# A minibinder against an actinomycete ATP/GTP-binding protein

Our target is an ATP/GTP-binding protein from Actinomycetota, or possibly just one domain of it.

Here is the target sequence: MLAQQAIASMNLRPISIGIVPEDRPGSVGLVGMPVWLWASSPDAQSWGPITRSASASGVTVTATAKVQRVRWQMGDGAVVVCAGPGTAYEDRFGKSDSPTCGYTYSKPGTYTVQAETQWSVAWSGMGQSGTIPVTLNQATTITVGELQVLTTG

The site is a strand near the target's C-terminus, together with the loops beside it. We approach it with a 68-residue minibinder.

Here is the starting design: RDFTLRLRAPDDDEGGAEYDAGQVLDVLQRHFPDVSEDELRRVVRENADEFRDLFRDDGPQEVRARLV

Co-folded model of the target and the binder:
Amino acid sequence: MLAQQAIASMNLRPISIGIVPEDRPGSVGLVGMPVWLWASSPDAQSWGPITRSASASGVTVTATAKVQRVRWQMGDGAVVVCAGPGTAYEDRFGKSDSPTCGYTYSKPGTYTVQAETQWSVAWSGMGQSGTIPVTLNQATTITVGELQVLTTG
Amino acid sequence: RDFTLRLRAPDDDEGGAEYDAGQVLDVLQRHFPDVSEDELRRVVRENADEFRDLFRDDGPQEVRARLV
């Protein structure tokens, strides 16, 4: 009860999704090319760590939350699990795979990419302690096409 | 040597797509591993307008180009 009050006071948020190919109209990724996944501008409320306490009747519980992993559902049935916030793509990386959190599609399609942030909240108070899992979700949509080369000779 | 470039995208992708010459170069390098990067860069450069049109929603469905 008090641990849940401490968690509520944290105002945890899902991550803002970073992705290339970009999730905006007109942006089309390609089969066989790297997809990069990351948390955009992670902070205490979207990544942690964050600590809050709650008190009632002379008893105090303190809780600390931090993200343990992000489970990325890629929309084609694949799941990518990344332990860290990923690496933000920059143009200087060119066609490289993400060093930390990436994927490659094998079929063209319009995909809903869902980021499931899995938090662990460690709490203590009243001579007790424990861990509470918290899951938050964010989603976006990307389009993946296929660029075909056809030869005539 | 002739080739045709075709962009296939999901049916409900209206409004076209952004042209990325680097993506085209990467695909060509994969399909023509025996052709030098300099020649492929030349082909992409010389056909830039036509390849860009391929990504427009009102553009051609295919573009022909030549390797020499």
């Amino acid at each position: 009860m008090l641990a849940q009050q401490a968690i509520a006071s944290m105002n945890l948020r899902p991550i803002s999704i970073g992705i290339v190919p970009e999730d905006r109209p007109g942006s089309v990724g390609l089969v066989g090319m790297p997809v990069w996944l990351w948390a955009s501008s992670p902070d205490a409320q979207s990544w942690g760590p964050i600590t809050r306490s709650a008190s009632a009747s002379g008893v105090t519980v303190t809780a600390t939350a931090k993200v343990q992993r992000v489970r990325w559902q890629m929309g084609d049935g694949a799941v990518v699990v990344c332990a860290g916030p990923g690496t933000a793509y920059e143009d200087r990386f060119g066609k490289s795979d993400s060093p930390t959190c990436g994927y490659t599609y094998s079929k063209p399609g319009t995909y809903t990419v869902q980021a499931e942030t899995q938090w662990s909240v460690a709490w203590s108070g009243m001579g007790q302690s424990g861990t509470i899992p918290v899951t938050l979700n964010q989603a976006t949509t990307i389009t993946v096409g296929e660029l075909q080369v056809l030869t005539t000779g | 040597r002739d080739f045709t470039l075709r962009l296939r995208a999901p049916d409900d992708d209206e409004g076209g797509a952004e042209y990325d010459a680097g993506q085209v170069l990467d695909v060509l390098q994969r399909h023509f591993p025996d052709v030098s990067e300099d020649e492929l860069r030349r082909v992409v450069r010389e056909n830039a307008d036509e390849f860009r049109d391929l990504f427009r929603d009102d553009g051609p469905q295919e573009v022909r180009a030549r390797l020499v």

The binder's first strand lies along target E146 to L150, joined to it by backbone hydrogen bonds. A binder loop then passes target G109 and V28, and the first helix reaches across to target L30, M33 and K95.

Every structure and binding effect I describe comes from computation, with no laboratory measurement behind it. Each mutant is made from the best design so far, which I'll call the current lead, and is compared with it.

## The paired strand and the loop beyond it

We begin with F3→R. Binder F3 sits in the first strand and rests against target V149. The predicted effect on target engagement is a large reduction, so we keep the starting design. The mutant cannot be placed on the target with any confidence. Most likely a charged side chain is a poor replacement for an aromatic ring covering a valine.

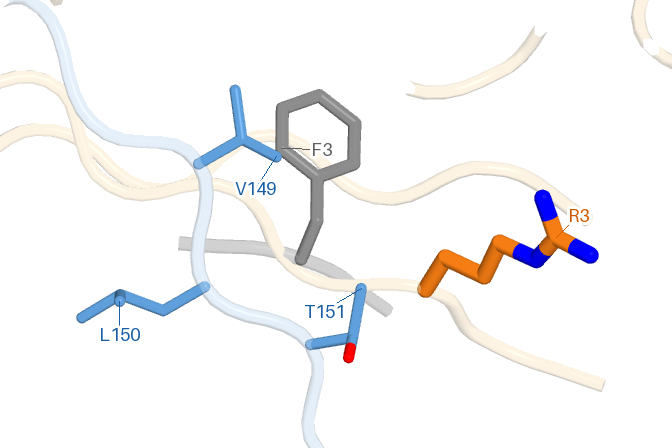
F3→R laid onto the earlier design's pose near target V149, L150 and T151, with the old side chain gray, the new one orange and target residues blue. Here and below, any dashes link polar atoms that lie close in one sampled model; the text goes by what most predictions agree on, which may be fewer bonds.

Now take P10→E, just past the strand, where the proline lies against target G109 and T143. Following this substitution, the target is predicted to be bound less well, and the proline stays. Glutamate reaches target P108 and G109 but loses T143. I suspect the compact ring both fits this surface and steadies the loop.

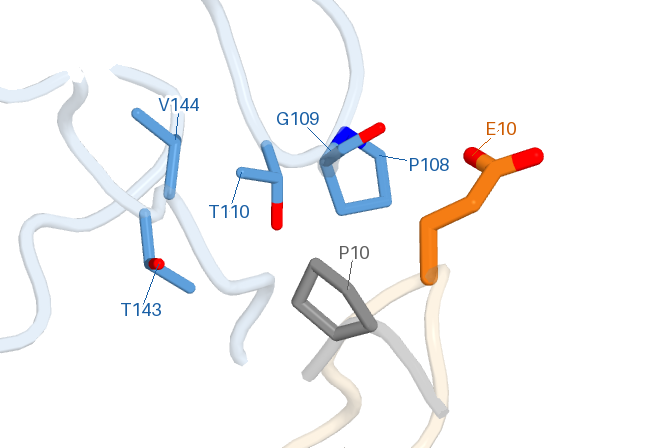
P10→E beside target P108, G109, T110, T143 and V144.

Two residues along comes D12→Y. The aspartate only grazes target T110. Predicted affinity is similar to the current lead's, so we don't adopt it. Tyrosine settles against target V28 and T143, and binder Q23 gains a hydrogen bond to the backbone of target V28. Extra contacts, then, need not make a better design.

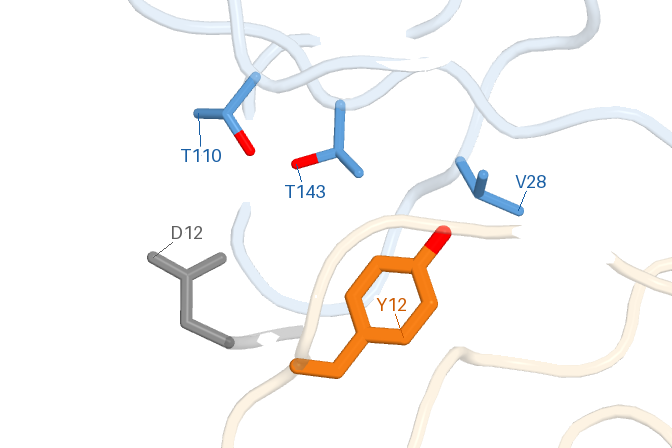
D12→Y with target V28, T110 and T143.

In the same loop we have A17→E, replacing an alanine that touches target V28. With this substitution, the complex is expected to form less readily, and we set it aside. Glutamate still touches that valine, while the side-chain contact with target Q148 passes from binder R8 to R6. These contacts don't explain the loss, though another charge in an already acidic loop may be unwelcome.

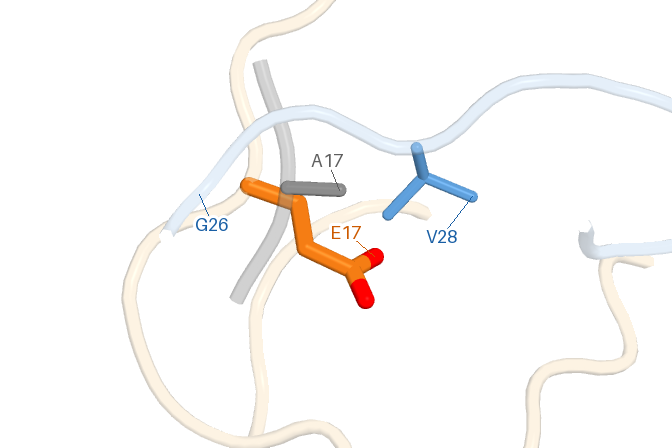
A17→E next to target G26 and V28.

## Around target L147

This mutant combines L5→I, E18→D and V27→L. Binder L5 in the strand and V27 in the helix both contact target L147, while E18 makes a salt bridge to target R24 and a backbone hydrogen bond to target G26. I'd call the combination neutral for predicted binding, and the lead stands.

I5 only brushes the target and D18 loses steady contact, but L27 spans target L147, Q148 and V149. Binder R6 also gains target L150, and binder D20 gains target K95. Gains and losses may be cancelling.

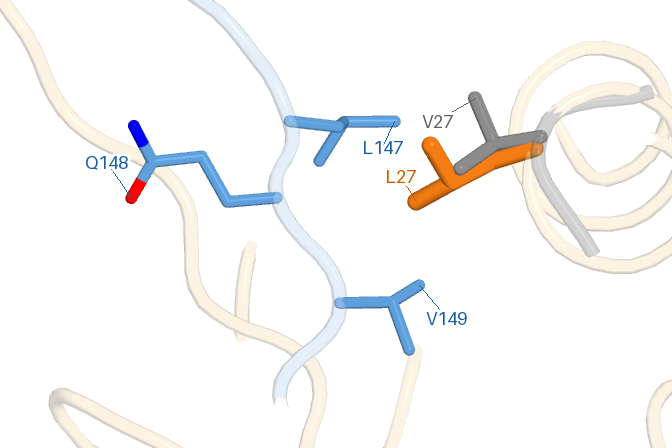
V27→L with target L147, Q148 and V149, the old binder laid onto the new pose.

Consider D2→N, L7→E and A17→K together. Binder D2 skims target T151 and T152, L7 leans on target L147, and A17 meets target V28. With all three applied, predicted binding goes down sharply, and we keep none. No reliable arrangement of the complex emerges. My suspect is L7→E, which would put a carboxylate against a leucine, but this mutant cannot separate the three.

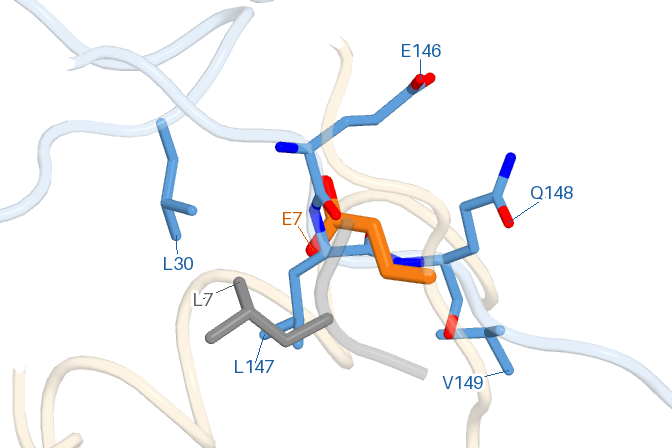
L7→E laid onto the earlier design's pose, with target L30, E146, L147, Q148 and V149.

## The face of the first helix

Here we have A17→G, Q23→L and D26→F. The alanine touches target V28, while in the helix Q23 contacts target L30, and D26 contacts target M33 and K95. Predicted target engagement improves, and this mutant becomes the current lead.

L23 now covers target L30 and M33, and F26 spreads over target G32, M33, P34 and K95. G17 makes only light contact, while binder L5 picks up target V149 and binder E18 lies closer against target G26. Plausibly, two nonpolar side chains suit this greasy patch better than the polar pair did, although the glycine may share the credit.

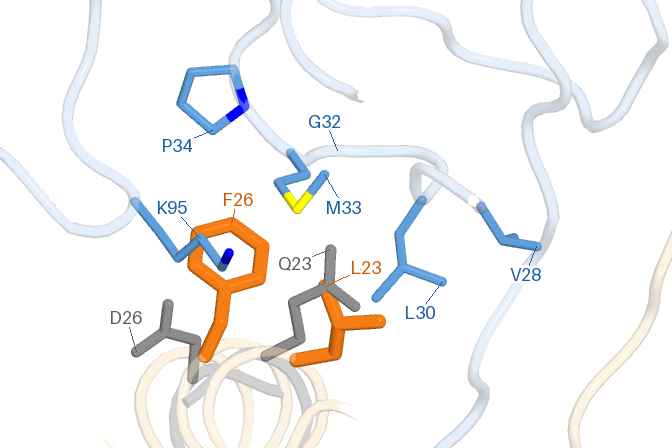
Q23→L and D26→F with target V28, L30, G32, M33, P34 and K95.

Further along the helix is L28→K. In the current lead, this leucine sits against target V149. After the substitution, the target is predicted to be bound far more weakly, so leucine stays. The mutant finds no convincing position on the target. As with F3→R, we have put a charge beside that valine, and we may also have disturbed the binder's own core.

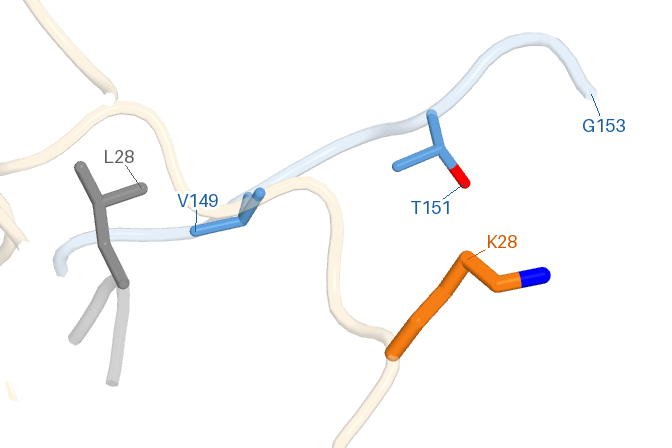
L28→K laid onto the earlier design's pose, near target V149, T151 and G153.

## The flanks of the interface

Now we combine T4→R, D20→E and D38→A. Binder T4 makes a backbone hydrogen bond with target L150, D20 in the current lead forms a salt bridge with target K95, and D38, in the second helix, has no lasting target contact. Predicted affinity is higher, and all three are carried forward.

R4 keeps the backbone bond and lays its side chain against target L150. E20 keeps the salt bridge, and A38 stays clear of the target. The added packing could help, as could alanine's preference for helices, but neither is tested alone here.

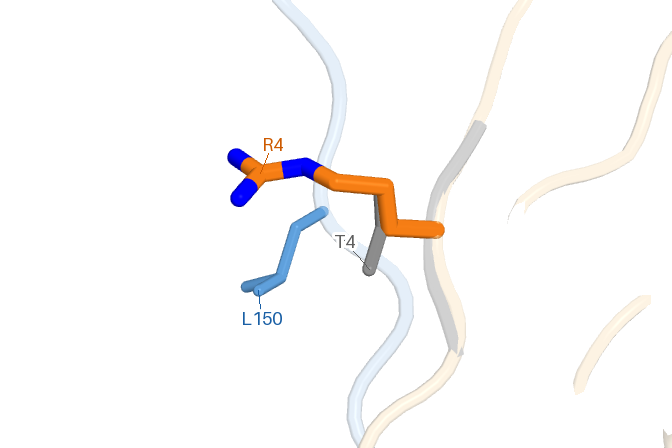
T4→R beside target L150.

Next is A9→L, at the start of the binder loop, where alanine makes no steady contact with the target. With this substitution, the complex is predicted to form more readily, and we have a new current lead. Leucine reaches target V28, although binder R8 gives up its contact with target Q148. This is a single change, so the credit is clear, and the likely reason is that leucine covers nonpolar surface alanine could not reach.

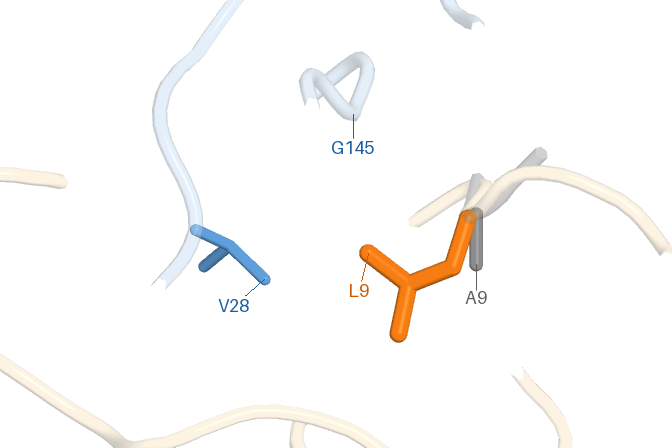
A9→L with target V28 and G145.

Back in the helix, we try R30→Q. This arginine began with a hydrogen bond to the backbone of target G32, but has no steady contact in the current lead. I'd call the substitution neutral in the prediction, and we retain arginine. Glutamine doesn't engage the target either, so there seems little to gain or lose.

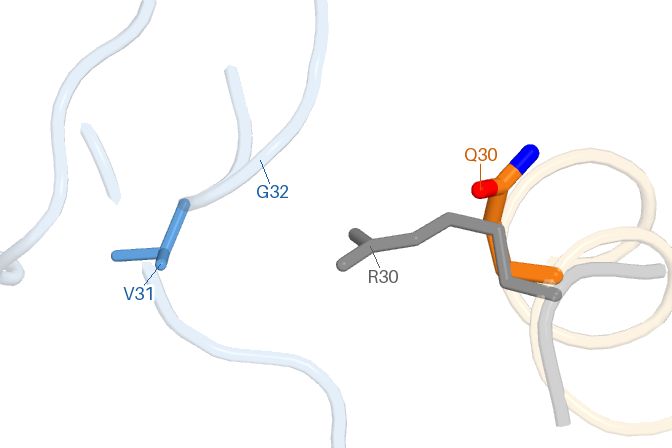
R30→Q near target V31 and G32.

Then come R4→T, E20→D and H31→E. Binder R4 lies along target L150, E20 pairs with target K95, and H31 touches target V149. With these applied, predicted binding stays flat, and the lead is unchanged.

T4 retains only the backbone bond, D20 scarcely reaches the lysine, and E31 still touches the valine. Notice that two earlier substitutions are undone without an evident cost, which cautions us against crediting either, though E31 could be compensating. Apparently position 31 can also carry a charge beside target V149.

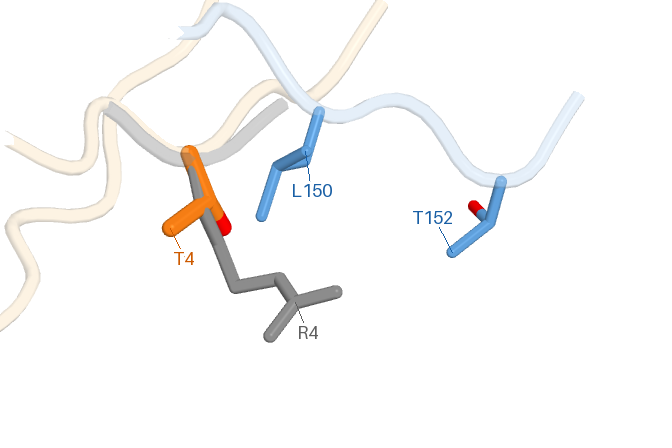
R4→T with target L150 and T152.

R64→E reverses a charge in the binder's second strand, at a position with no persistent target contact. Predicted engagement is comparable to the current lead's, so we leave the arginine. Glutamate makes no steady contact either, which probably explains the indifference.

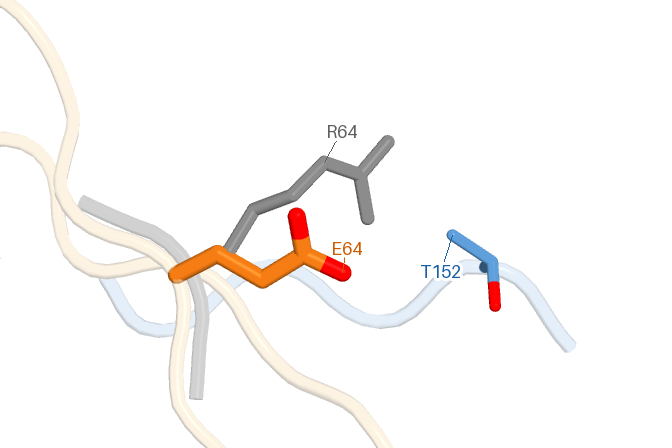
R64→E with target T152.

Our next mutant carries D2→N, E18→D and R30→K. Binder D2 skims target T151 and T152, E18 bonds with target R24 and G26, and R30 has no regular partner. Following these substitutions, the target is expected to be bound about as well, and we don't take them up.

N2 just brushes target T151, and K30 brushes target G32. D18 keeps the backbone bond and lies against target G26, but loses the salt bridge. Both mutants with D18 have held level, suggesting that the bridge is dispensable.

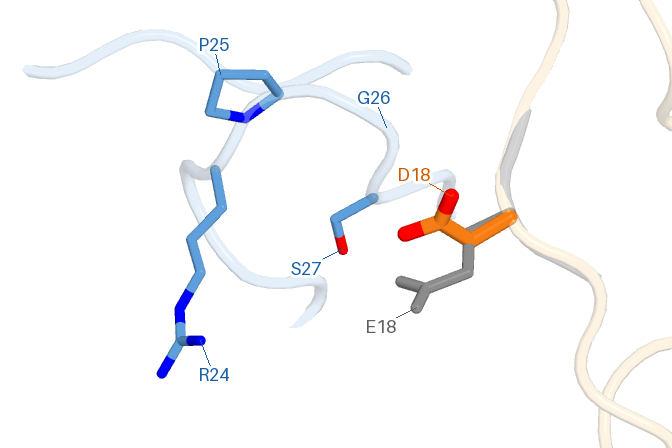
E18→D beside target R24, P25, G26 and S27.

## Along target Q148 to T151

Now look at R6→M, G22→Y and F32→V. Binder R6 makes a backbone hydrogen bond with target Q148 and rests on target L150. G22, in the helix, lightly touches target K95, and F32, just beyond the helix, covers target V149 and T151. Predicted affinity is far lower, and the lead stays.

M6 keeps the backbone bond but loses target L150, and V32 falls out of contact. Y22 meets target M33, while binder E20 loses its salt bridge. Binder D2 gains a backbone bond to target T152 and binder L5 regains target L147, evidently without making up the difference. Losing the ring over target V149 is a plausible cause, but any of the three could contribute.

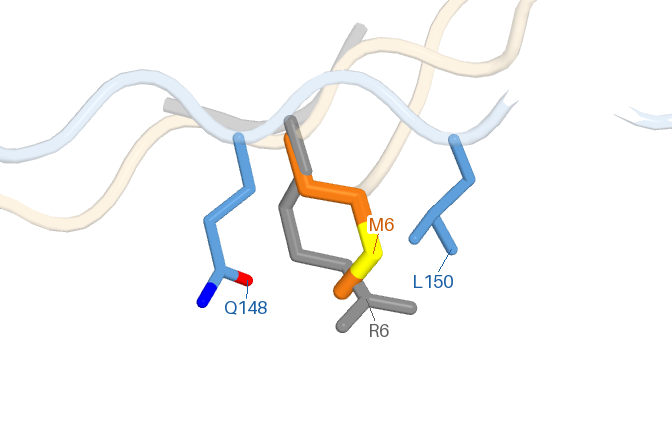
R6→M with target Q148 and L150.

Take R4→K, where the arginine has both a backbone bond and side-chain contact with target L150. The complex is predicted to form about as readily, so we keep arginine. Lysine preserves only the backbone bond, which suggests that the side-chain contact adds little.

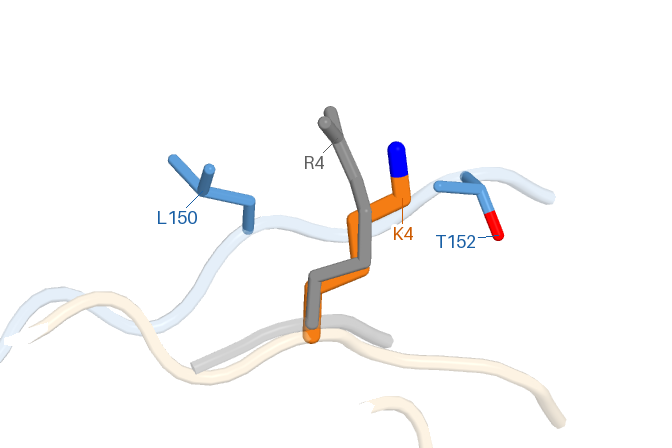
R4→K near target L150 and T152.

## What this target wants

The best design overall is the lead that emerged with A9→L. It also carries T4→R, A17→G, D20→E, Q23→L, D26→F and D38→A. Its modelled interface is a confident one, and it is predicted to bind far better than the starting design.

Here is its sequence: RDFRLRLRLPDDDEGGGEYEAGLVLFVLQRHFPDVSEAELRRVVRENADEFRDLFRDDGPQEVRARLV

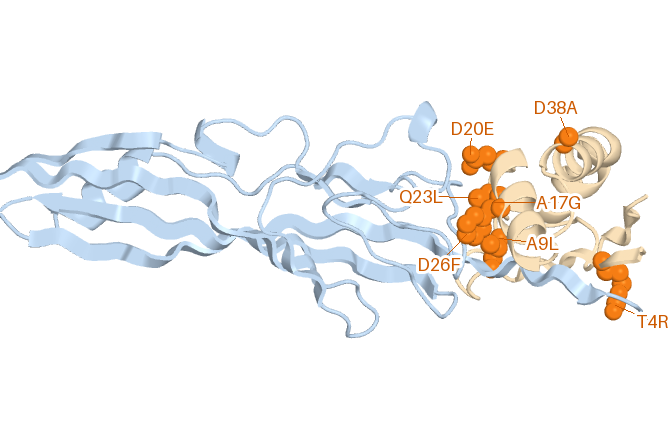
The whole final complex, with the target pale blue, the binder pale orange and the side chains that differ from the start as orange spheres.

So what do the predictions favor? They keep a paired strand, with binder positions 4, 6 and 8 making backbone hydrogen bonds to target L150, Q148 and E146. Around it they favor nonpolar cover for target L147 and V149, supplied by binder F3, L5, L7, V27, L28 and F32. The evidence is direct for F3 and L28, while L7 and F32 were changed only alongside other residues.

In the loop, they favor leucine at binder position 9, against target V28, and proline at 10, against target G109 and T143. On the helix, they favor L23 and F26 over the target patch around L30, M33 and P34, a pair introduced together with G17.

Binder positions 4, 12, 30 and 64 tolerate the alternatives tried, and the salt bridges to target R24 and K95 appear optional. What the predictions advise against is a charge at binder position 3 or 28, and probably 7, glutamate at 10 or 17, and possibly a smaller side chain in place of F32.